User: The target is a Toprim domain-containing protein, possibly just one domain of it, and the binder is a 63-residue minibinder.

Target sequence: MNILQQNIEFNKFLFDFINQLNSEYINGAIILVEGKKDTNALVSLGFIGKTIEYCNNNNLSKIELKTQVYDKIIILFDYDAEGRRLTRKVLLRLNKTSIIELKYRRNLSFMSNNSIKRIEELSNFNPYIVLTENFI

Starting binder: MEGLTQKQVNIAASIAFYVYQAEGGKKLSKEEKILLLEKVRENPVDNALEIVEIMIELRKKAQ

A model of the two together, with the target as the first chain:
Amino acid sequence: MNILQQNIEFNKFLFDFINQLNSEYINGAIILVEGKKDTNALVSLGFIGKTIEYCNNNNLSKIELKTQVYDKIIILFDYDAEGRRLTRKVLLRLNKTSIIELKYRRNLSFMSNNSIKRIEELSNFNPYIVLTENFI
Amino acid sequence: MEGLTQKQVNIAASIAFYVYQAEGGKKLSKEEKILLLEKVRENPVDNALEIVEIMIELRKKAQ
């Protein structure tokens, strides 16, 4: 178990992060991730919405068609070179026709002190420990 | 939380928190918690929004 997994401040951040994503989804946003493992990680932390998985779609035109019915696109690609490349690729294609939100990606990187490289790694955390006594 | 996976517990916590915030910070009653856990145990993750809607509707009727 690494230091980040035991960090109370990061676990409080993750709880708020997931609940903000839930609110975003309910209010018309869609999350774009690289693959199924990233979706599974978000769900394991309590995300109740849907994602669009880049790897399941053949090209940016298909991504554009799937995202155009949403009010906002939240990009959560991995922080490695490929994820940064895909982030730039989606921004260049869709920035003029869609609202693209990068703050969740930026905030996750900042609050993890850059220790998370792949979104799927979030499945190693349990933000529930922080708040379950108060709500369930 | 007997009979629930950690994933189910986390989904229940997210639903509870959303309902809490949607109603101006009103904590769930014991009866609401029991219902929430029963619904989460019975439903796949894909139905979490339906559970949210049920919980919010019940609160409206109680007003």

How does the starting design sit?

Advisor: Binder helix 1 makes most of the contacts. Its N10 and S14 hydrogen-bond to the backbone of target S44 and G46, I11 rests on target G46 and I48, F17 lies against target F15, N19 and F135, and Y18 meets target I26. Helix 2 reaches target I136, while helix 3 covers target V43, Y25, I26 and I48. All structures and binding changes here are computed predictions, unconfirmed by measurement.

User: With that as the reference, what does A12Q+K27H+D46Y do to the binder?

Advisor: It is predicted to be severely damaging, and no reliable pose emerges. In the reference, binder A12 grazes target I136, D46 grazes target K50, and K27 has no lasting contact. Larger side chains at 12 or 46 may crowd the interface, but the edits cannot be separated.

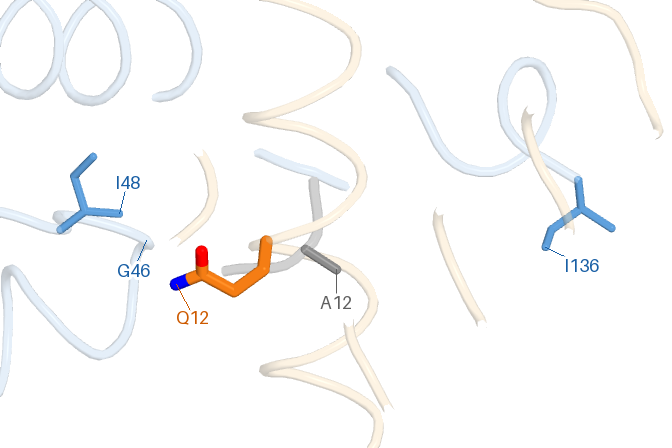
Binder edit A12Q is shown near target G46, I48 and I136, with the old side chain gray, the new one orange and target residues blue. The close-ups each come from a single predicted structure, whose polar contacts are dashed; the text goes by what most predictions agree on, which may be fewer bonds.

User: What about K7Q+V9K+F17Y?

Advisor: Predicted affinity is higher, and this variant becomes the reference. Binder Q7 keeps the lysine's contacts with target V43 and S44, while K9 gives up the valine's light touch on target I136. Y17 keeps an aromatic ring against target F15, N19 and F135, adding a hydroxyl that may suit this partly polar patch. The contacts change too little to explain the gain.

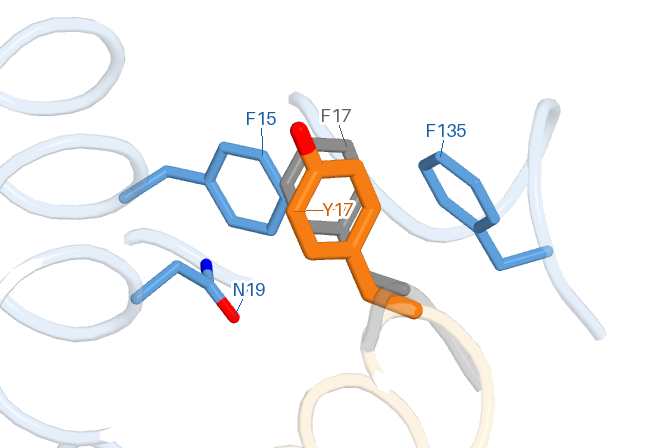
Binder edit F17Y is shown with target F15, N19 and F135.

User: And I11L?

Advisor: It is inferior by the score. The isoleucine in binder helix 1 sits against target G46 and I48, whereas leucine only brushes I48. Binder Q7 also loses target V43, and N10 trades target L45 for Y128. Both side chains are hydrophobic and equal in size, so shape probably matters: isoleucine branches nearer the backbone.

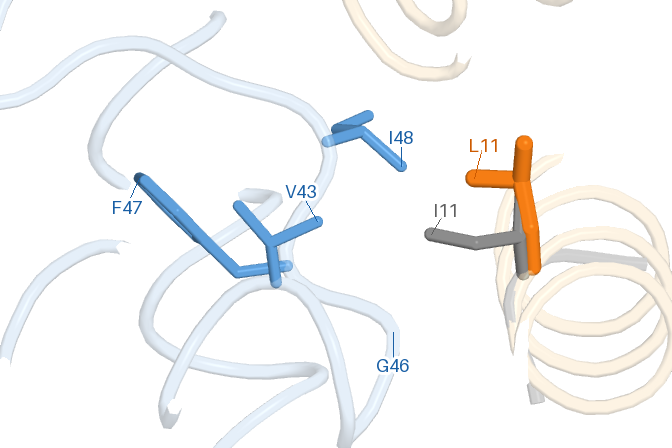
Binder edit I11L is shown with target V43, G46, F47 and I48.

User: How does K9V+Y20F+K33T fare?

Advisor: The combination is predicted to be deleterious. Binder position 9 has no stable contact either way, F20 gains one with target F135, and T33 in helix 2 still meets target I136. Binder N10 loses target L45, but the contacts offer no clear cause. The added aromatic contact is not enough to carry this variant.

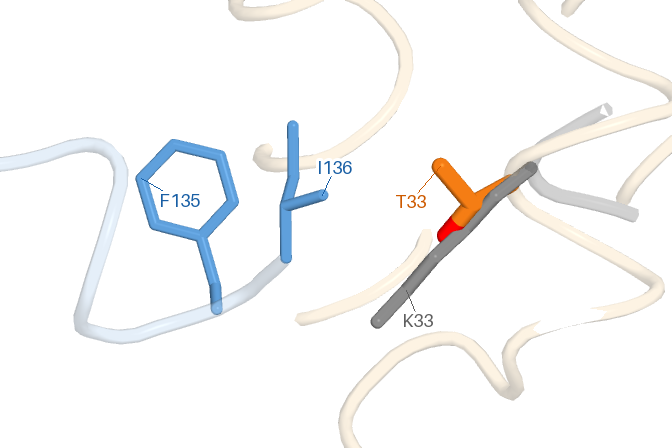
Binder edit K33T is shown with target F135 and I136.

User: What happens with S14P+Y18I+A48R?

Advisor: Predicted affinity is far lower, and the complex cannot be modelled with confidence. The edits replace binder S14, which bonds to the target G46 backbone, Y18, which lies on target I26, and A48, which lies on target I48. Proline lacks serine's hydroxyl and tends to disrupt helices, while arginine brings bulk and charge to a hydrophobic contact. Either could contribute.

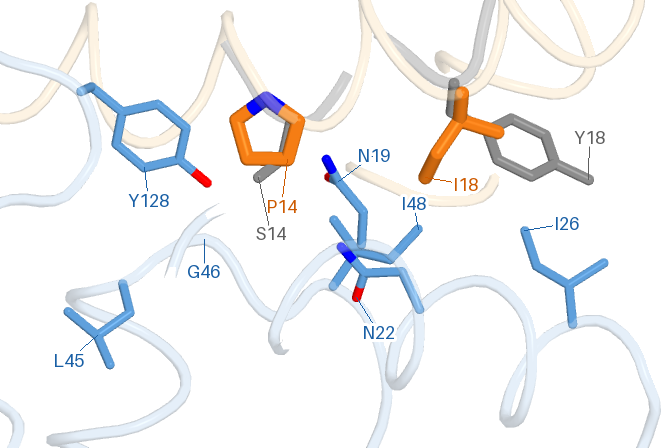
Binder edits S14P and Y18I are shown with target N19, N22, I26, G46 and I48.

User: And Q21K+E23M+V52L?

Advisor: This variant is superior by the score and replaces the reference. Binder positions 21 and 23 make no persistent contact before or after. In helix 3, V52 grazes target I48, and the longer L52 also brushes target I26, which binder L49 lets go. Binder N10 now meets target Y128, and S14 hydrogen-bonds to it. A small adjustment of the pose may help, though no single edit can be credited.

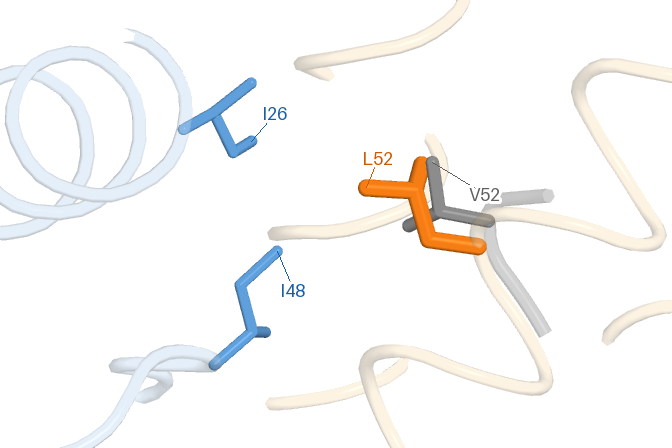
Binder edit V52L is shown with target I26 and I48.

User: What does A12H do alone?

Advisor: It is predicted to be highly deleterious, leaving no dependable pose. Alanine at this helix 1 position makes only glancing contact with target I136. Since the variant containing A12Q also loses its pose, a reasonable inference is that there is little room here for a larger, polar side chain.

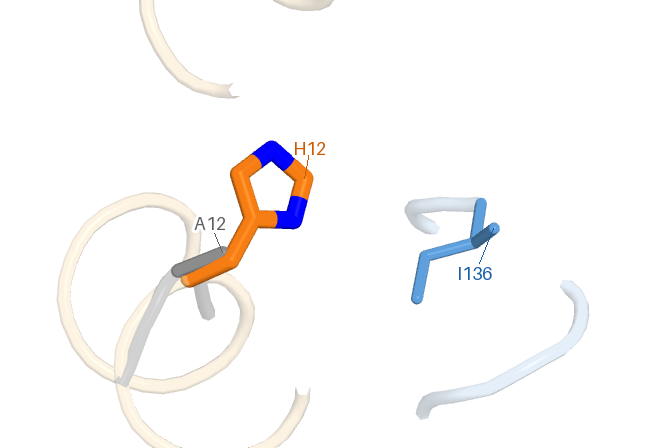
Binder edit A12H is shown with target I136.

User: What about Q6E+Q7E+K33V+N47S?

Advisor: The variant is far inferior by the score, and its placement is uncertain. In the reference, binder Q6 hydrogen-bonds to target N126, Q7 touches target S44, K33 touches target I136, and N47 has no regular partner. Adding adjacent acids and removing a lysine makes the binder more negative, which might be unfavorable, but the cause is unresolved.

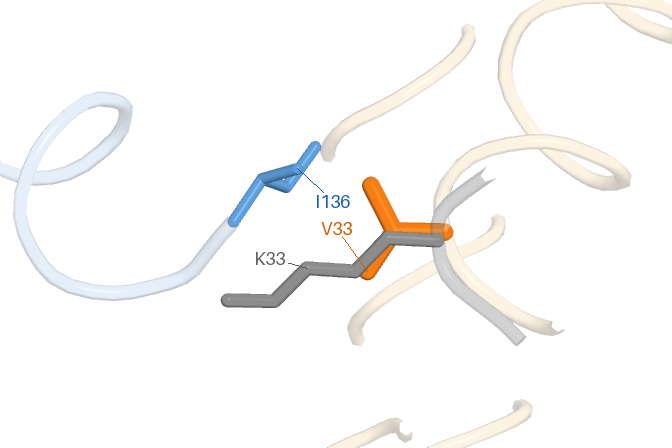
Binder edit K33V is shown near target I136, with the variant laid onto the earlier design's pose.

User: How does I11L behave on the present reference?

Advisor: Predicted affinity is again lower. Leucine only skims target G46 and I48, where isoleucine sits firmly. Binder M1 picks up target Y128, but S14 loses its hydrogen bond to that residue. The same outcome in two backgrounds supports a preference for isoleucine's shape.

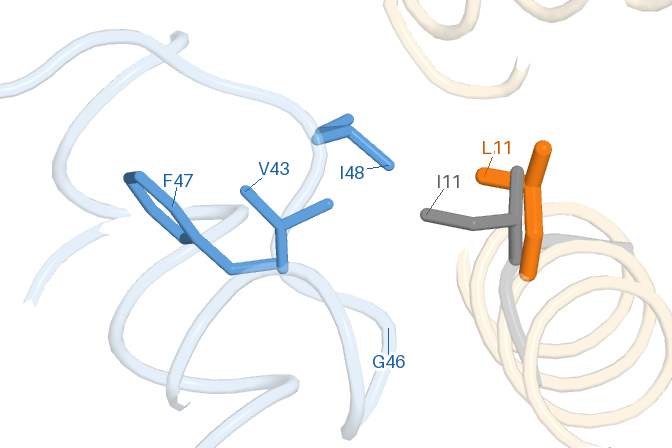
Binder edit I11L is shown with target V43, G46, F47 and I48.

User: And I15L+A48V+L49N?

Advisor: These edits are predicted to be very damaging, with no trustworthy pose. All three replaced residues face target I48: binder I15 lightly, A48 and L49 more fully, with L49 also covering target Y25. Asparagine would put a polar amide on that hydrophobic patch, and valine is bulkier and less suited to helices than alanine. Their separate effects are unknown.

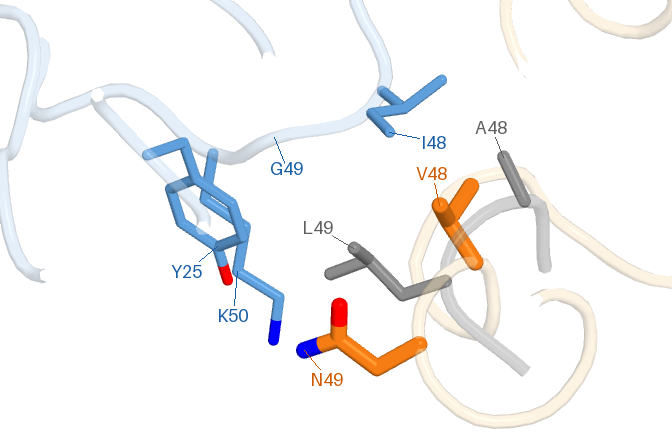
Binder edits L49N and A48V are shown with target Y25, I48, G49 and K50.

User: What does I11H give?

Advisor: It gives lower predicted affinity. Histidine stays against target G46 and adds a hydrogen bond to the target V43 backbone, but loses I48. Leucine weakens that same contact, so close hydrophobic contact with target I48 seems to be worth more here than the new bond.

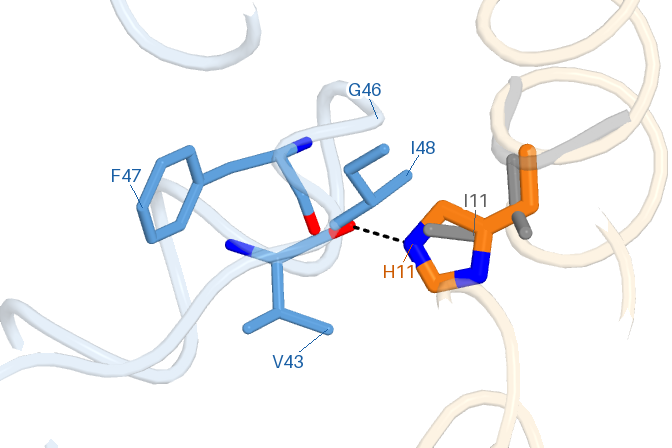
Binder edit I11H is shown with target V43, G46, F47 and I48.

User: And Y18Q?

Advisor: The edit is predicted to be beneficial and joins the reference. Like tyrosine, glutamine at this helix 1 position lies against target I26, but it also hydrogen-bonds to target S23 and the backbone of target N19. Binder K21 gains a bond to S23 too. The flexible amide probably suits this polar stretch of target helix better than a rigid ring does.

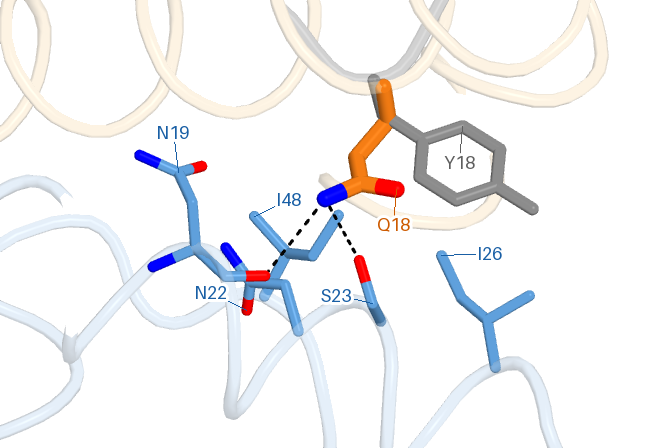
Binder edit Y18Q is shown with target N19, N22, S23, I26 and I48.

User: What happens with A13K+S14K+K33W?

Advisor: Predicted affinity falls steeply, and no convincing pose remains. In the reference, binder S14 hydrogen-bonds to target N22 and the G46 backbone, while A13 and K33 just brush target L131 and F135, respectively. Lysine probably cannot fit where serine approaches the backbone so closely, although the other two edits also add bulk.

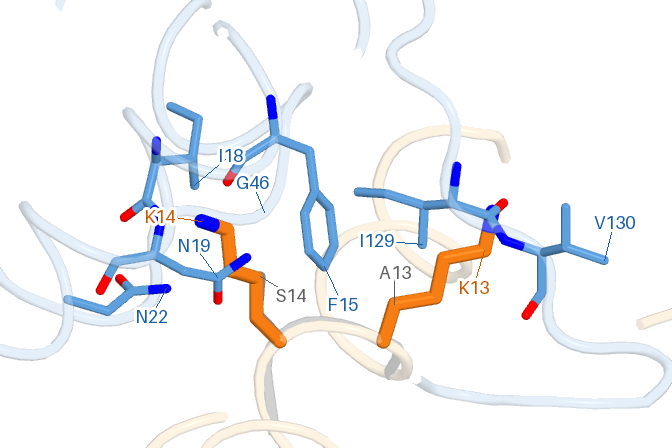
Binder edits S14K and A13K are shown near target F15, N19, N22, G46 and I129, with the variant laid onto the earlier design's pose.

User: How about A13Q+L28R+L36V+L37F?

Advisor: It is greatly inferior by the score and cannot be placed reliably. Binder A13 and loop residue L28 lightly touch target L131 and F135, respectively, while L36 and L37 in helix 2 have no consistent target contact. Glutamine may crowd position 13, or replacing the leucines may disturb the binder's own fold. The contacts cannot distinguish these possibilities.

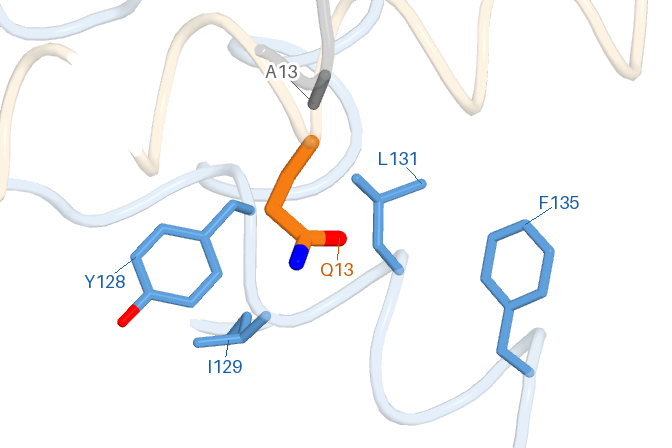
Binder edit A13Q is shown with target Y128, I129, L131 and F135.

User: And K27P+R41K+V45P+N47K?

Advisor: The set is predicted to be advantageous and is carried forward. Binder P27 brushes target N134 as lysine does, P45 keeps valine's contact with target V43, and positions 41 and 47 still have no stable partner. The contacts do not account for the gain. Prolines in a loop and near the start of helix 3 might stiffen the binder in a useful shape.

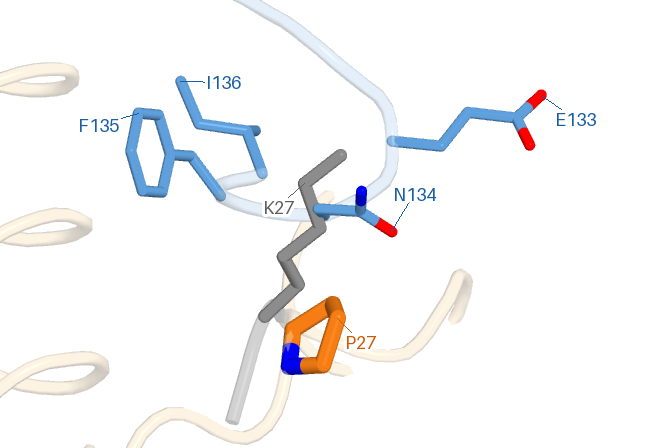
Binder edit K27P is shown with target E133, N134, F135 and I136.

User: What does Q6E do by itself?

Advisor: It is predicted to be deleterious. Binder Q6 rests against target N126, and glutamate hydrogen-bonds to it instead. Binder N10 gains a bond to N126 and contact with target Y128, and L37 reaches target I136, but S14 loses its bond to target N22. That loss, or the cost of partly burying a charge, may outweigh the additions.

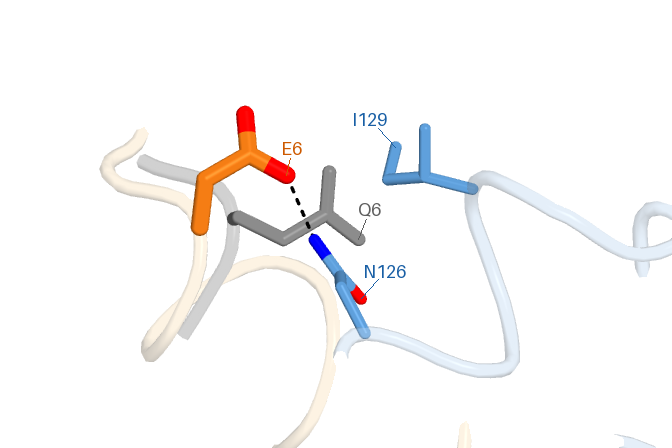
Binder edit Q6E is shown with target N126 and I129.

User: What about Q7K+Q18Y+L49P?

Advisor: Predicted affinity is much lower. Binder K7 adds target V43 to its S44 contact, but Y18 keeps only target I26, giving up the bonds to N19 and S23. P49 retains target I48 and exchanges Y25 for K50, and it may distort helix 3. Elsewhere, helix 1 gains contacts with target Y128 and I129, while binder N10, S14 and P45 lose target L45, N22 and V43, respectively. The earlier comparison at position 18 suggests that tyrosine accounts for part of the decline.

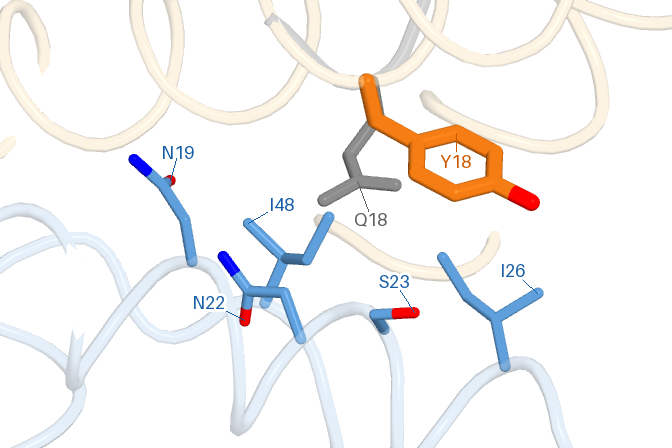
Binder edit Q18Y is shown with target N19, N22, S23, I26 and I48.

User: And K9Y+S14L+D46S?

Advisor: The variant is predicted to be strongly damaging and has no well-defined pose. Binder K9 only grazes target I129 and D46 has no lasting contact, but S14 bonds to target N19, N22 and the G46 backbone. Leucine's side chain can make none of those bonds. Every variant replacing S14 loses its pose, which points to a need for a small polar residue, though each carries other edits.

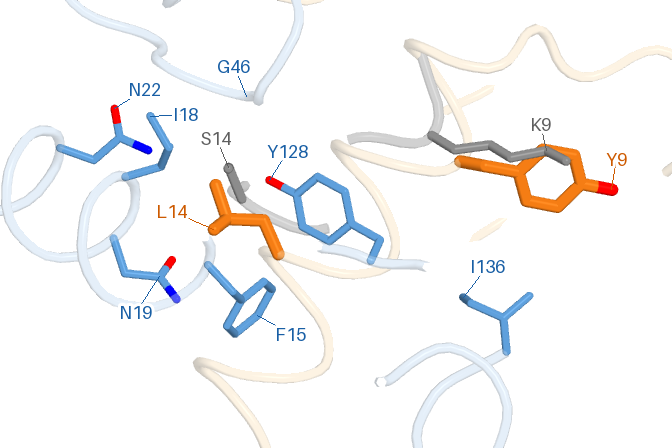
Binder edits S14L and K9Y are shown with target N19, N22, G46, Y128 and I136.

User: How does Q6S+Q7N+K33M fare?

Advisor: It is far inferior by the score. Binder S6 hydrogen-bonds to target N126 and N7 still touches target S44, but M33 loses both the lysine's contact with target I136 and its bond to that backbone. Methionine has no amino group to offer there. Binder I11 also loses target I48, while M1 and K9 gain target Y128. The losses at I136 and I48 plausibly contribute, but no edit is isolated.

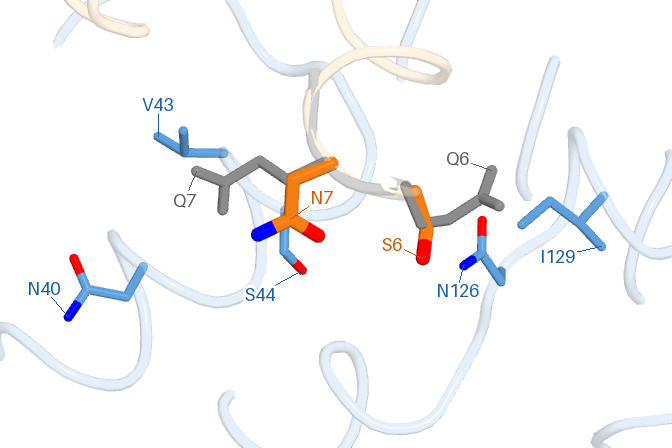
Binder edits Q6S and Q7N are shown with target N40, V43, S44, N126 and I129.

User: Which design is best overall?

Advisor: The best carries K7Q+V9K+F17Y+Y18Q+Q21K+E23M+K27P+R41K+V45P+N47K+V52L. Its predicted affinity is far higher than that of the start, and its interface is modelled confidently.

Final binder: MEGLTQQQKNIAASIAYQVYKAMGGKPLSKEEKILLLEKVKENPPDKALEILEIMIELRKKAQ

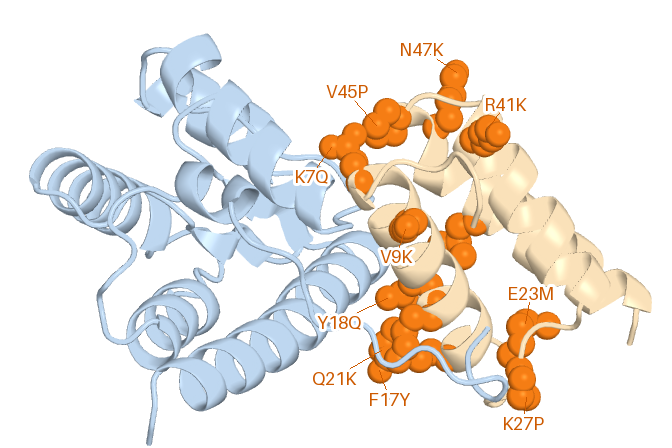
The whole final complex is shown with the target pale blue, the binder pale orange and side chains that differ from the start as orange spheres.

User: What does this target want from a binder?

Advisor: The predictions favor a helix that combines close hydrophobic fit with well-placed polar groups. Single edits support isoleucine at binder 11 against target G46 and I48, glutamine at 18 for target N19, S23 and I26, alanine at 12, and glutamine over glutamate at 6 beside target N126.

Combined edits and modelled contacts give weaker support to the rest. They favor a small hydrogen-bonding serine at binder 14, asparagine at 10 for the target S44 backbone, an aromatic ring at 17 against target F15, and lysines at 21 and 33 for target S23 and I136. In helix 3, binder A48 and L49 supply hydrophobic cover for target I48 and Y25.

The predictions argue against bulk at binder positions 12 to 14, proline at 14 or 49, and polar or charged replacements facing target I48. An extra hydrogen bond is not reliably beneficial: the one edit that clearly raises predicted affinity by itself, Y18Q, adds bonds while keeping its hydrophobic contact.